How does an antibody take hold of a helix studded with negative charge? Carboxylates are costly to strip of water and need polar partners, while the hydrophobic side chains nearby need cover. That is the problem at this site on our target, redox-active disulfide protein 2 from Shewanella. Every structure and outcome here is a computed prediction, untested by experiment.

Our target sequence: MLYLQGNNMKRVSVLGDCDKCKKTEEMFKDISEEMAVDLIVKKDTDPQSLVKFKVTKTPAVVIDGELVHSGSVPSRADIEEWLRD

Our starting antibody Fv: VH: EVQLQESGPSLVKPSQTLSLTCSVTGDSITSGLWSWIRKFPGNKLEYMGYITYLGNTGYHPSLKSRISITRDTSKNQYYLQLNSVTTEDTATYYCARTAGSYWGQGTSVTVSS VL: DIVLTQSPATLSVTPGDSVSLSCRASQSIYYLLHWYQQKSHESPRLLIKYANTLVSGIPSRFSGSGSGTDFTLSINSVETEDFGMYFCQQVANHPRTFGGGTKLEIK

The predicted pose of the binder on its target:
């Protein structure tokens, strides 16, 4: 049974272990709170995740199992777009 | 630097509506998420609700029937209305920006005959 | 509502001591917990966000740890300016809730 609140949380993985990866993680946390979007952000440093998603350049962003961005720190507008819906 | 300032009456009679204003300077309220929080006698904090940059609101379930949070983007202000107050609504009221990074100084409100 | 239980209610220490304040959640809140300090006649001040991220401008003697249900705020070598109330806040579930607070006071 699905609960309408608290159990419908989006999951974002930031792939990589670089300074830009840390910045990307922080941006998702801050923006999700500003938008009142339920979100869990995790940093994924497992190299096998890069292979799984065919990522060649970090940071990479996976939202609910789908790769949506790689190769740079995403813009605030990109993050808002991905979280808006 | 973002600054928030609460204003409104310090004394409200039971059954009336408490109305407070948060005036924001240093950033636009069309970004971020803006909240009302109150502190009861005895140091208990309660998160009352919020308004998003799109104007959507969320309220504490115990207050849902009598709370309203609104905004006026042209004045860079947002507002709290709390209807049908009782002495149990006596508290210090704070406005705050999301993530808890910026808080107003607080305004003390007493509900008394 | 998620209940946050802070312990101890009061902690008496001498400046220079290192201390730990506890916050326990009634259910998992992952890392979604903030720590605030509130001194007399002041507004709350955010110290730690998301369990372990030190807020810019907060002294490095403050740190946070924990996840799930058990969280700790640590102060390494308490200074006289650190005395006051400390609150945890969960932001995992609506409504957001605060703990009952820990008063840090001089011994």
């Amino acid at each position: 049974m699905l609960y309408l609140q608290g159990n419908n949380m989006k999951r974002v993985s930031v792939l990589g272990d670089c300074d830009k990866c840390k910045k990307t993680e922080e941006m998702f946390k801050d923006i999700s709170e500003e938008m009142a979007v339920d979100l869990i952000v995790k940093k994924d440093t497992d190299p096998q995740s890069l292979v799984k998603f065919k990522v060649t350049k970090t940071p990479a962003v996976v939202i609910d199992g789908e790769l949506v961005h790689s190769g740079s720190v995403p813009s605030r507008a990109d993050i808002e777009e991905w979280l808006r819906d | 630097e973002v600054q928030l300032q609460e204003s409104g009456p310090s004394l409200v009679k039971p059954s009336q509506t408490l109305s407070l204003t948060c005036s924001v300077t240093g950033d636009s309220i069309t970004s971020g998420l803006w909240s009302w929080i109150r502190k009861f006698p005895g140091n208990k904090l309660e998160y009352m609700g919020y308004i998003t940059y799109l104007g959507n609101t969320g309220y504490h379930p115990s207050l849902k029937s009598r709370i309203s949070i609104t905004r006026d983007t042209s004045k860079n202000q947002y507002y709290l209305q709390l209807n049908s107050v009782t002495t149990e609504d006596t508290a210090t009221y704070y406005c705050a920006r999301t993530a808890g990074s910026y808080w107003g100084q607080g305004t003390s409100v007493t509900v008394s005959s | 509502d998620i209940v946050l239980t802070q312990s101890p209610a009061t902690l008496s220490v001498t400046p220079g001591d290192s201390v730990s304040l506890s916050c326990r959640a009634s259910q998992s809140i992952y890392y979604l917990l903030h720590w605030y300090q509130q001194k007399s006649h002041e507004s709350p001040r955010l110290l730690i966000k998301y369990a372990n991220t030190l807020v810019s401008g907060i002294p490095s003697r403050f740190s946070g740890s924990g996840s799930g249900t058990d969280f700790t705020l640590s102060i390494n070598s308490v200074e006289t300016e650190d005395f006051g109330m400390y609150f945890c806040q969960q932001v995992a579930n609506h409504p957001r809730t605060f703990g009952g607070g820990t008063k840090l006071e001089i011994k």

Numbering is sequential along each chain. Antibody residues carry HC or LC, for heavy or light chain, and unlabelled residues are the target's.

Initially, LC His34, LC Tyr50 and LC Arg96 converge on Glu33 in the helix, while LC Lys49 pairs with Asp30 and HC Arg97 with Glu34. The first light-chain loop covers a strand at Ile40. We compare each trial with the reference, the best design so far.

## Trial 1: LC 50 and 93

We begin with LC p.Tyr50Ile/p.Asn93Leu. The tyrosine lies against Lys29 and hydrogen-bonds to its backbone and to Glu33; the asparagine has no lasting contact. Predicted affinity is far lower. The variant cannot be placed reliably, so we can only suspect the lost ring.

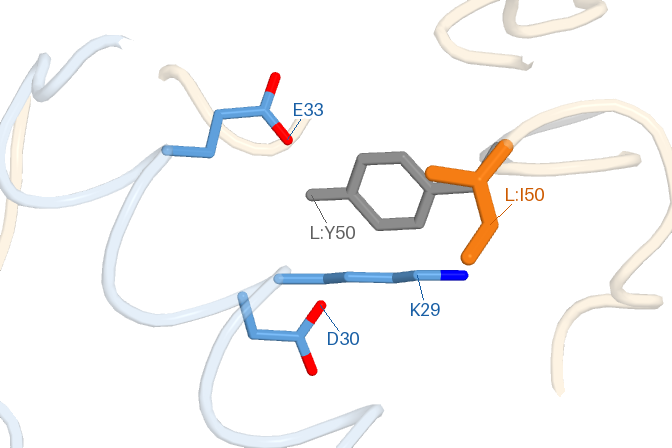
LC p.Tyr50Ile overlaid on the reference pose, with the old side chain gray, the new one orange, and target Lys29, Asp30 and Glu33 blue. In every panel, a dashed line is a polar contact in that particular model; the text follows the consensus of the predictions, so the two can differ.

## Trial 2: HC 99

HC p.Ala99Gln lengthens a residue in the third heavy-chain loop that has no steady partner. The substitution is predicted to be tolerated, without gain, and the reference stays. Glutamine touches and hydrogen-bonds to Glu34, perhaps only repaying the cost of displacing water.

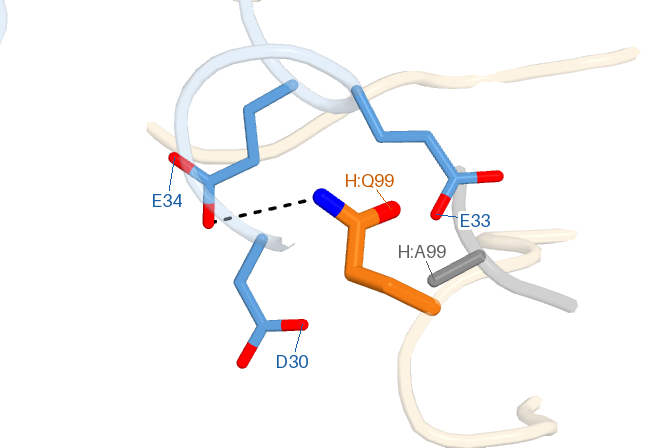
HC p.Ala99Gln beside target Asp30, Glu33 and Glu34.

## Trial 3: LC 93 and 96

LC p.Asn93Leu/p.Arg96Leu replaces the unengaged asparagine and the arginine that forms a salt bridge with Glu33. This variant ranks lower. The pose shifts, with LC Leu93 meeting Tyr3 and LC Leu96 finding no partner. Plausibly, the new contact cannot make up for leaving Glu33 without its countercharge.

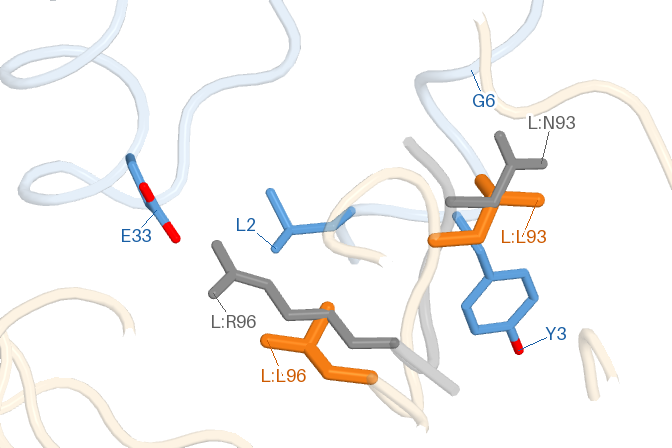
LC p.Asn93Leu/p.Arg96Leu with target Leu2, Tyr3, Gly6 and Glu33.

## Trial 4: LC 30 and 50

LC p.Tyr30Asp/p.Tyr50Asn exchanges two rings, one against Ile40 and the other at Lys29 and Glu33, for small polar groups. The variant is predicted to bind much more weakly. No dependable pose emerges. Lost packing is a likely cause, and an added carboxylate may suit this acidic site poorly.

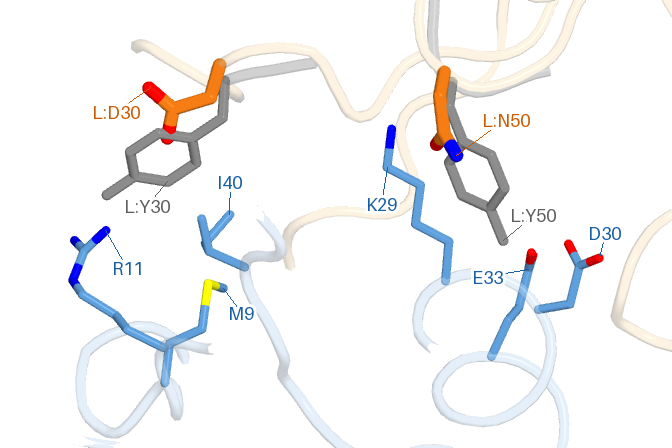
LC p.Tyr30Asp/p.Tyr50Asn overlaid on the reference pose, near target Lys29, Glu33 and Ile40.

## Trial 5: LC 49 and 50

In LC p.Lys49Asn/p.Tyr50Ala, we change the framework lysine paired with Asp30 and the tyrosine at Lys29 and Glu33. Together they are predicted to be severely damaging. Placement is uncertain, perhaps because a salt bridge and an aromatic surface vanish from the same stretch of helix.

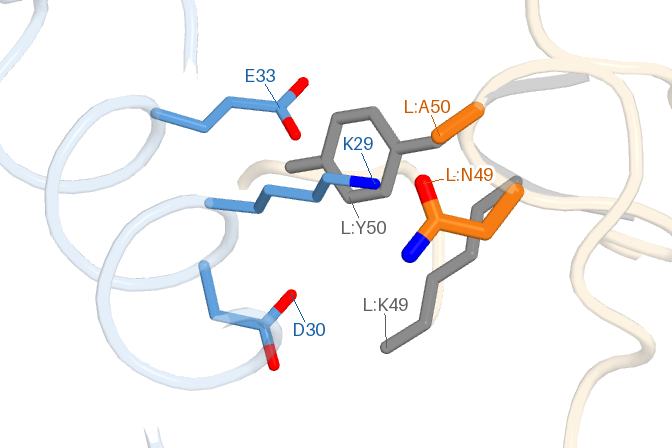
LC p.Lys49Asn/p.Tyr50Ala overlaid on the reference pose, near target Lys29, Asp30 and Glu33.

## Trial 6: LC 50

LC p.Tyr50Phe removes only the hydroxyl from the tyrosine that hydrogen-bonds to Glu33 and the Lys29 backbone. Predicted affinity is higher, and this becomes the reference. Phenylalanine lies along Lys29, Asp30 and Glu33. We can infer that the ring matters more than the hydrogen bonds: even charged side chains have hydrocarbon stems to cover, and Glu33 has other polar partners available.

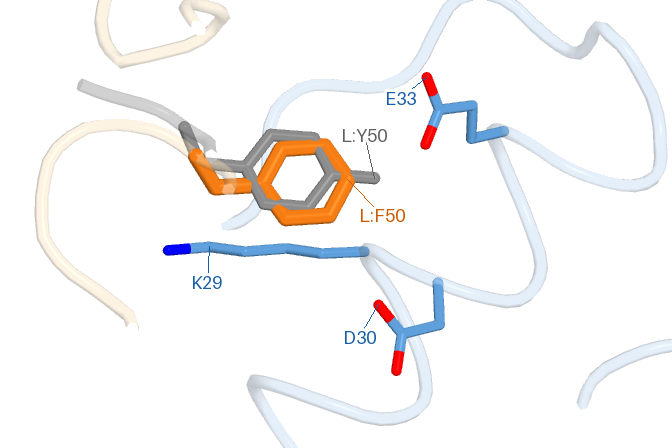
LC p.Tyr50Phe beside target Lys29, Asp30 and Glu33.

## Trial 7: HC 98 and LC 50

HC p.Thr98Val/LC p.Phe50Leu alters a threonine touching Glu33 and the ring we have just introduced. The variant ranks far lower, with no trustworthy pose. Branched leucine may be a poor stand-in for a flat ring, though we cannot separate its effect from the valine's.

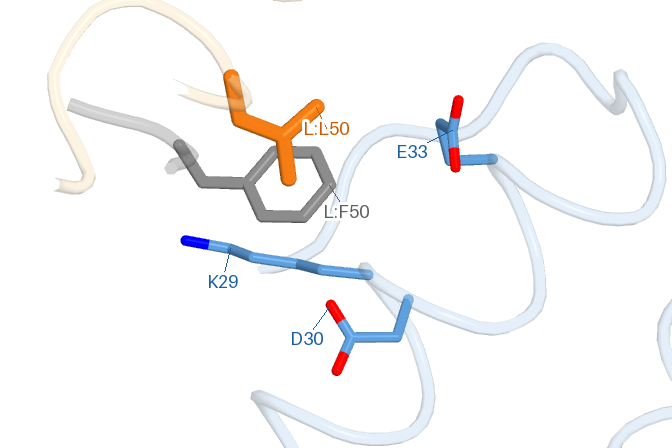
LC p.Phe50Leu with target Lys29, Asp30 and Glu33.

## Trial 8: LC 32 and 50

LC p.Leu32Ala/p.Phe50Tyr shortens a leucine that grazes Ile40 and restores the hydroxyl beside the helix. Predicted affinity is much lower, and the pose is unresolved. Since the starting design docks with that tyrosine, suspicion falls on the alanine. Perhaps the leucine supports its neighbours in the loop.

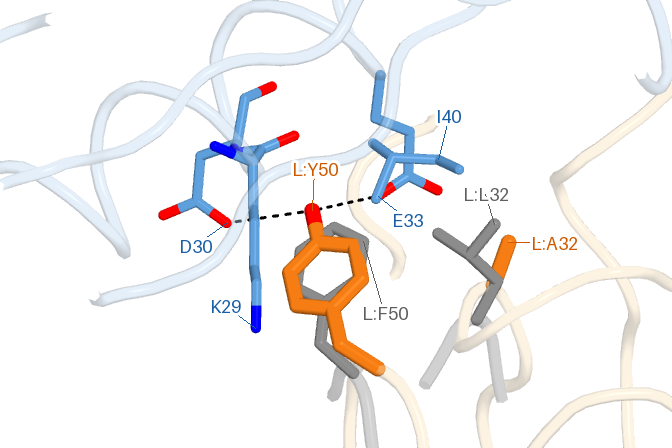
LC p.Leu32Ala/p.Phe50Tyr with target Lys29, Asp30, Glu33 and Ile40.

## Trial 9: HC 33 and LC 50

Now take HC p.Leu33Ala/LC p.Phe50Leu, which trims a leucine touching Ala36 and replaces the ring on the helix. We get far weaker predicted binding and no reliable arrangement. Both chains give up hydrophobic surface, and either loss could be responsible.

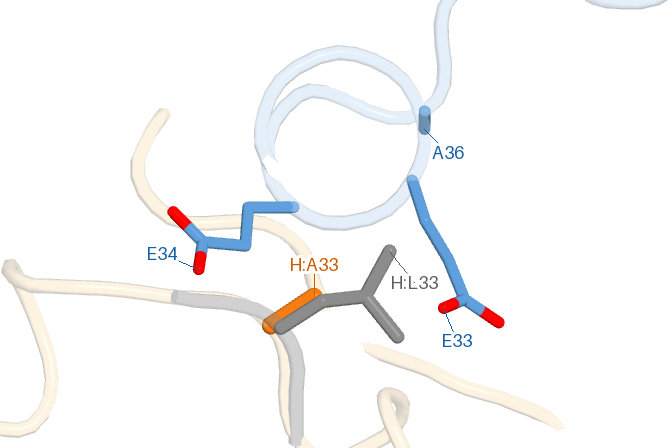
HC p.Leu33Ala overlaid on the reference pose, near target Glu33, Glu34 and Ala36.

## Trial 10: HC 98 and LC 31

HC p.Thr98His/LC p.Tyr31Phe changes the threonine at Glu33 and a tyrosine that contacts Lys29 and Ile40 while hydrogen-bonding to the Val41 backbone. The pair is predicted to be highly damaging. Without a credible pose, two explanations stay open: histidine may crowd Glu33, or the bond to the strand may be needed.

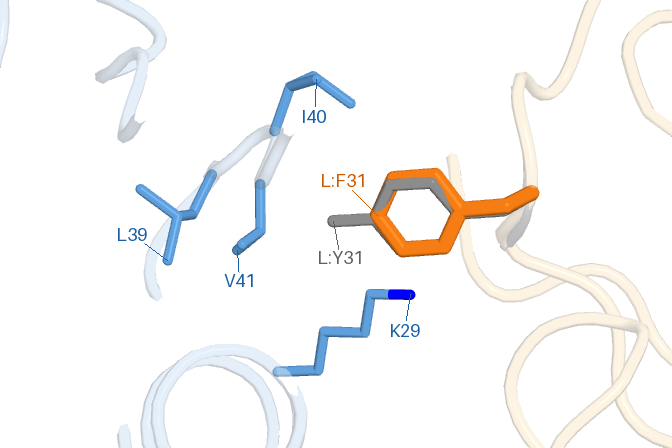
LC p.Tyr31Phe overlaid on the reference pose, near target Lys29, Ile40 and Val41.

## Trial 11: HC 54

HC p.Leu54Tyr enlarges a residue in the second heavy-chain loop that has no persistent target contact. The variant ranks far lower and cannot be positioned with confidence. This substitution alone is responsible, but the contacts do not explain why.

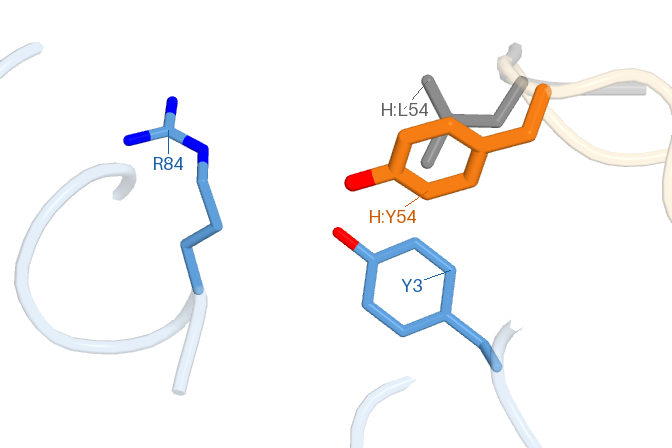
HC p.Leu54Tyr overlaid on the reference pose, with target Tyr3 and Arg84.

## Trial 12: HC 50 and LC 34

HC p.Tyr50Leu/LC p.His34Tyr replaces a tyrosine currently without steady contact and a histidine hydrogen-bonded to Glu33. Predicted affinity is far lower, and the complex is poorly defined. The incoming tyrosine may be too large beside Glu33, although the heavy-chain substitution could also contribute.

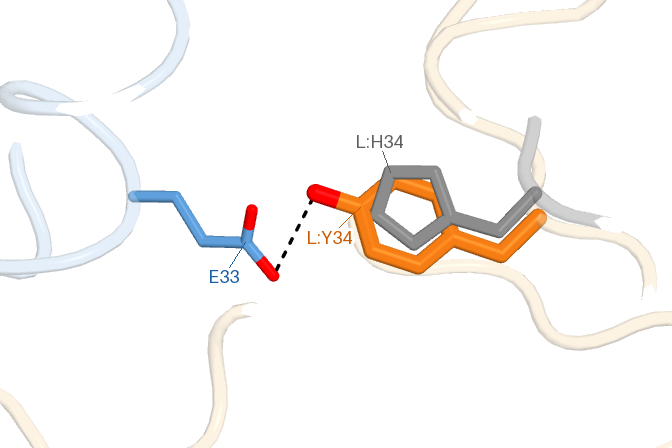
LC p.His34Tyr with target Glu33.

## Trial 13: LC 34 and 50

LC p.His34Pro/p.Phe50Tyr changes that same partner of Glu33 and returns the ring on the helix to tyrosine. This design is predicted to bind much more weakly, with no settled pose. Proline is the only difference from the starting design, and it may distort the local backbone besides removing a hydrogen bond.

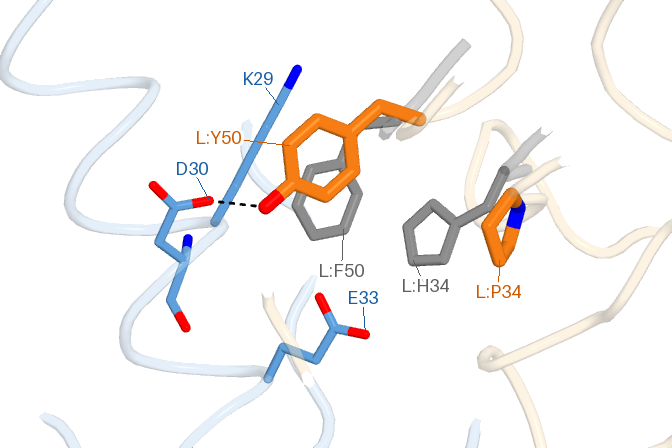
LC p.His34Pro/p.Phe50Tyr with target Lys29, Asp30 and Glu33.

## Trial 14: HC 54 and LC 32

HC p.Leu54Phe/LC p.Leu32Phe makes two leucines aromatic; the first has no regular partner, and the second just brushes Ile40. The result ranks much lower, and its placement is doubtful. Trial 11 suggests that a ring at HC 54 is unwelcome, but crowding at LC 32 is also possible.

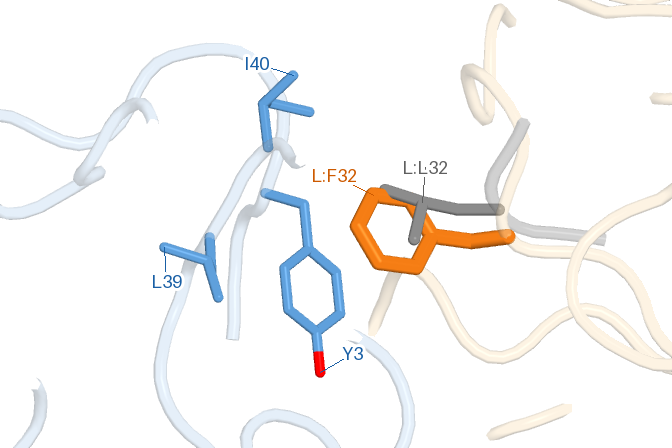
LC p.Leu32Phe with target Tyr3, Leu39 and Ile40.

## Trial 15: HC 99 and LC 92

HC p.Ala99Pro/LC p.Ala92Leu replaces two alanines, the first skimming Glu33 and the second lacking steady contact. The variant is predicted to bind more tightly and becomes the reference. Proline rests against Asp30, Glu33 and Glu34, while leucine reaches Met9.

The heavy chain gains further contacts along Glu33, Glu34 and Met35. Meanwhile HC Leu33 leaves Ala36, LC Tyr31 leaves Ile40, and LC His34 loses its bond to Glu33. Proline may stiffen its loop against the helix, but neither substitution can claim sole credit.

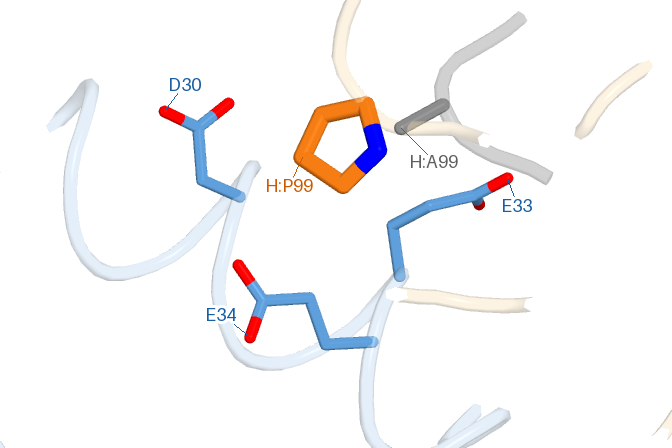
HC p.Ala99Pro beside target Asp30, Glu33 and Glu34.

## Trial 16: HC 99 and LC 50

HC p.Pro99Gly/LC p.Phe50His replaces the proline on those acidic residues and the phenylalanine, which now touches Lys29. Predicted affinity is much lower, with no convincing pose. Glycine may loosen the loop, and the smaller, more polar histidine may cover the helix less well.

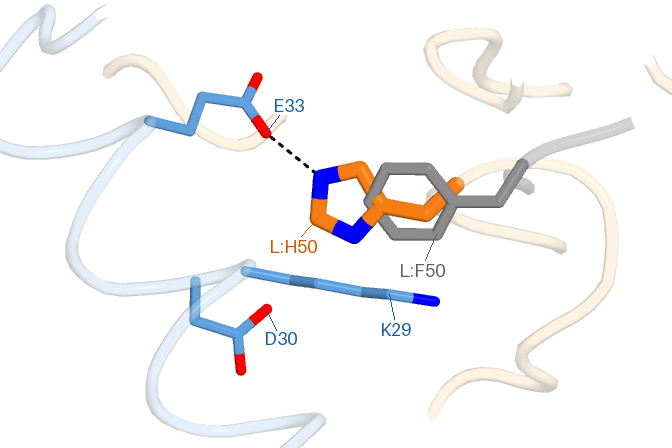
LC p.Phe50His with target Lys29, Asp30 and Glu33.

## Trial 17: LC 92 and 94

LC p.Leu92Val/p.His94Met changes the leucine at Met9 and a histidine lightly touching Ala36 and Asp38. The variant ranks higher, and we carry it forward as the reference.

Valine only grazes Gln5 and Asp38, and methionine has no stable contact. Elsewhere, HC Leu54 meets Met35, LC Tyr31 regains Ile40, and LC His34 bonds to Glu33 again. HC Thr98 and HC Pro99 lose their packing against Glu33, and LC Tyr30 loses a hydrogen bond to Arg11. The benefit may therefore be indirect, through a resettling of the interface.

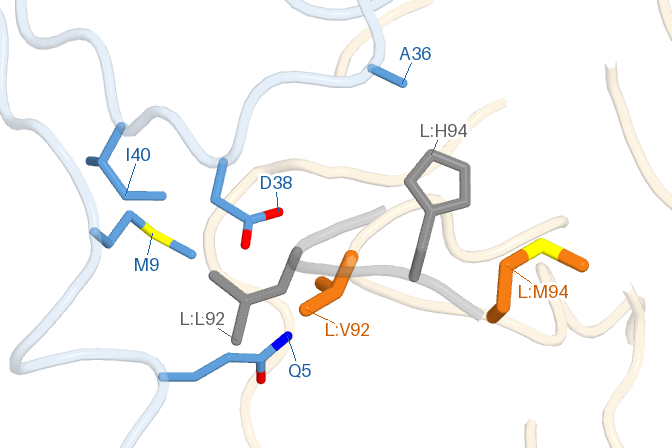
LC p.Leu92Val/p.His94Met with target Gln5, Met9, Ala36 and Asp38.

## Trial 18: HC 98 and LC 92

HC p.Thr98Ile/LC p.Val92Leu replaces the threonine, now hydrogen-bonded to Glu33, and the valine near Gln5 and Asp38. Predicted affinity is about unchanged, so the reference stays. Isoleucine leans on Glu33 and leucine brushes Met9 and Asp38, while HC Leu33 loses Glu33 and LC Phe50 loses Asp30. Gains and losses appear to cancel.

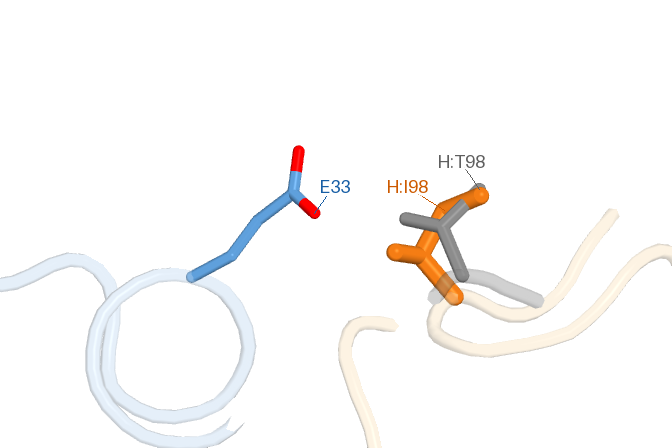
HC p.Thr98Ile beside target Glu33.

## What this target wants

Our best design comes from trial 17, carries HC p.Ala99Pro and LC p.Tyr50Phe/p.Ala92Val/p.His94Met, and ranks far higher than the start.

Its sequence: VH: EVQLQESGPSLVKPSQTLSLTCSVTGDSITSGLWSWIRKFPGNKLEYMGYITYLGNTGYHPSLKSRISITRDTSKNQYYLQLNSVTTEDTATYYCARTPGSYWGQGTSVTVSS VL: DIVLTQSPATLSVTPGDSVSLSCRASQSIYYLLHWYQQKSHESPRLLIKFANTLVSGIPSRFSGSGSGTDFTLSINSVETEDFGMYFCQQVVNMPRTFGGGTKLEIK

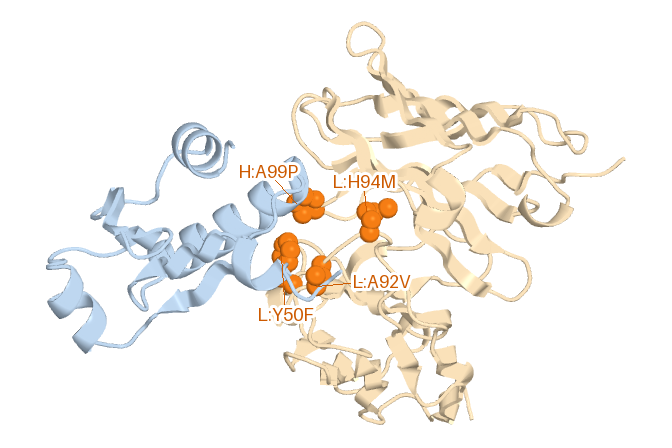
The whole final complex, with the target pale blue, the antibody pale orange, and side chains that differ from the start as orange spheres.

In this confidently modelled interface, the predictions favor meeting the acidic helix with both polar partners and nonpolar cover. Glu33 takes a salt bridge from LC Arg96 and hydrogen bonds from LC His34 and HC Thr98, although isoleucine at HC 98 is tolerated in one pairing. LC Lys49 pairs with Glu26 and Asp30, and the HC Gly32 backbone bonds to Glu34. For cover, the clearest preference is phenylalanine at LC 50, the only gain traced to a single substitution. Proline at HC 99, valine at LC 92 and methionine at LC 94 are favored as members of pairs.

On the flanks, the favored design offers hydrophobic and aromatic surfaces. HC Thr52, HC Tyr53 and HC Leu54 gather around Met35, and HC Tyr50 meets Ala36. LC Tyr30 and LC Tyr31 cover Ile40, with the latter hydrogen-bonding to the Val41 backbone.

The predictions argue against an aromatic ring at HC 54. Less directly, because these substitutions come in pairs, they discourage removing the positive charges at LC 49 and LC 96, resizing LC Leu32, replacing LC His34, or putting a small, aliphatic or polar side chain at LC 50. An extra hydrogen bond brings no automatic gain in predicted affinity here; the favored binder answers the helix's charges and fits nonpolar surface closely around them.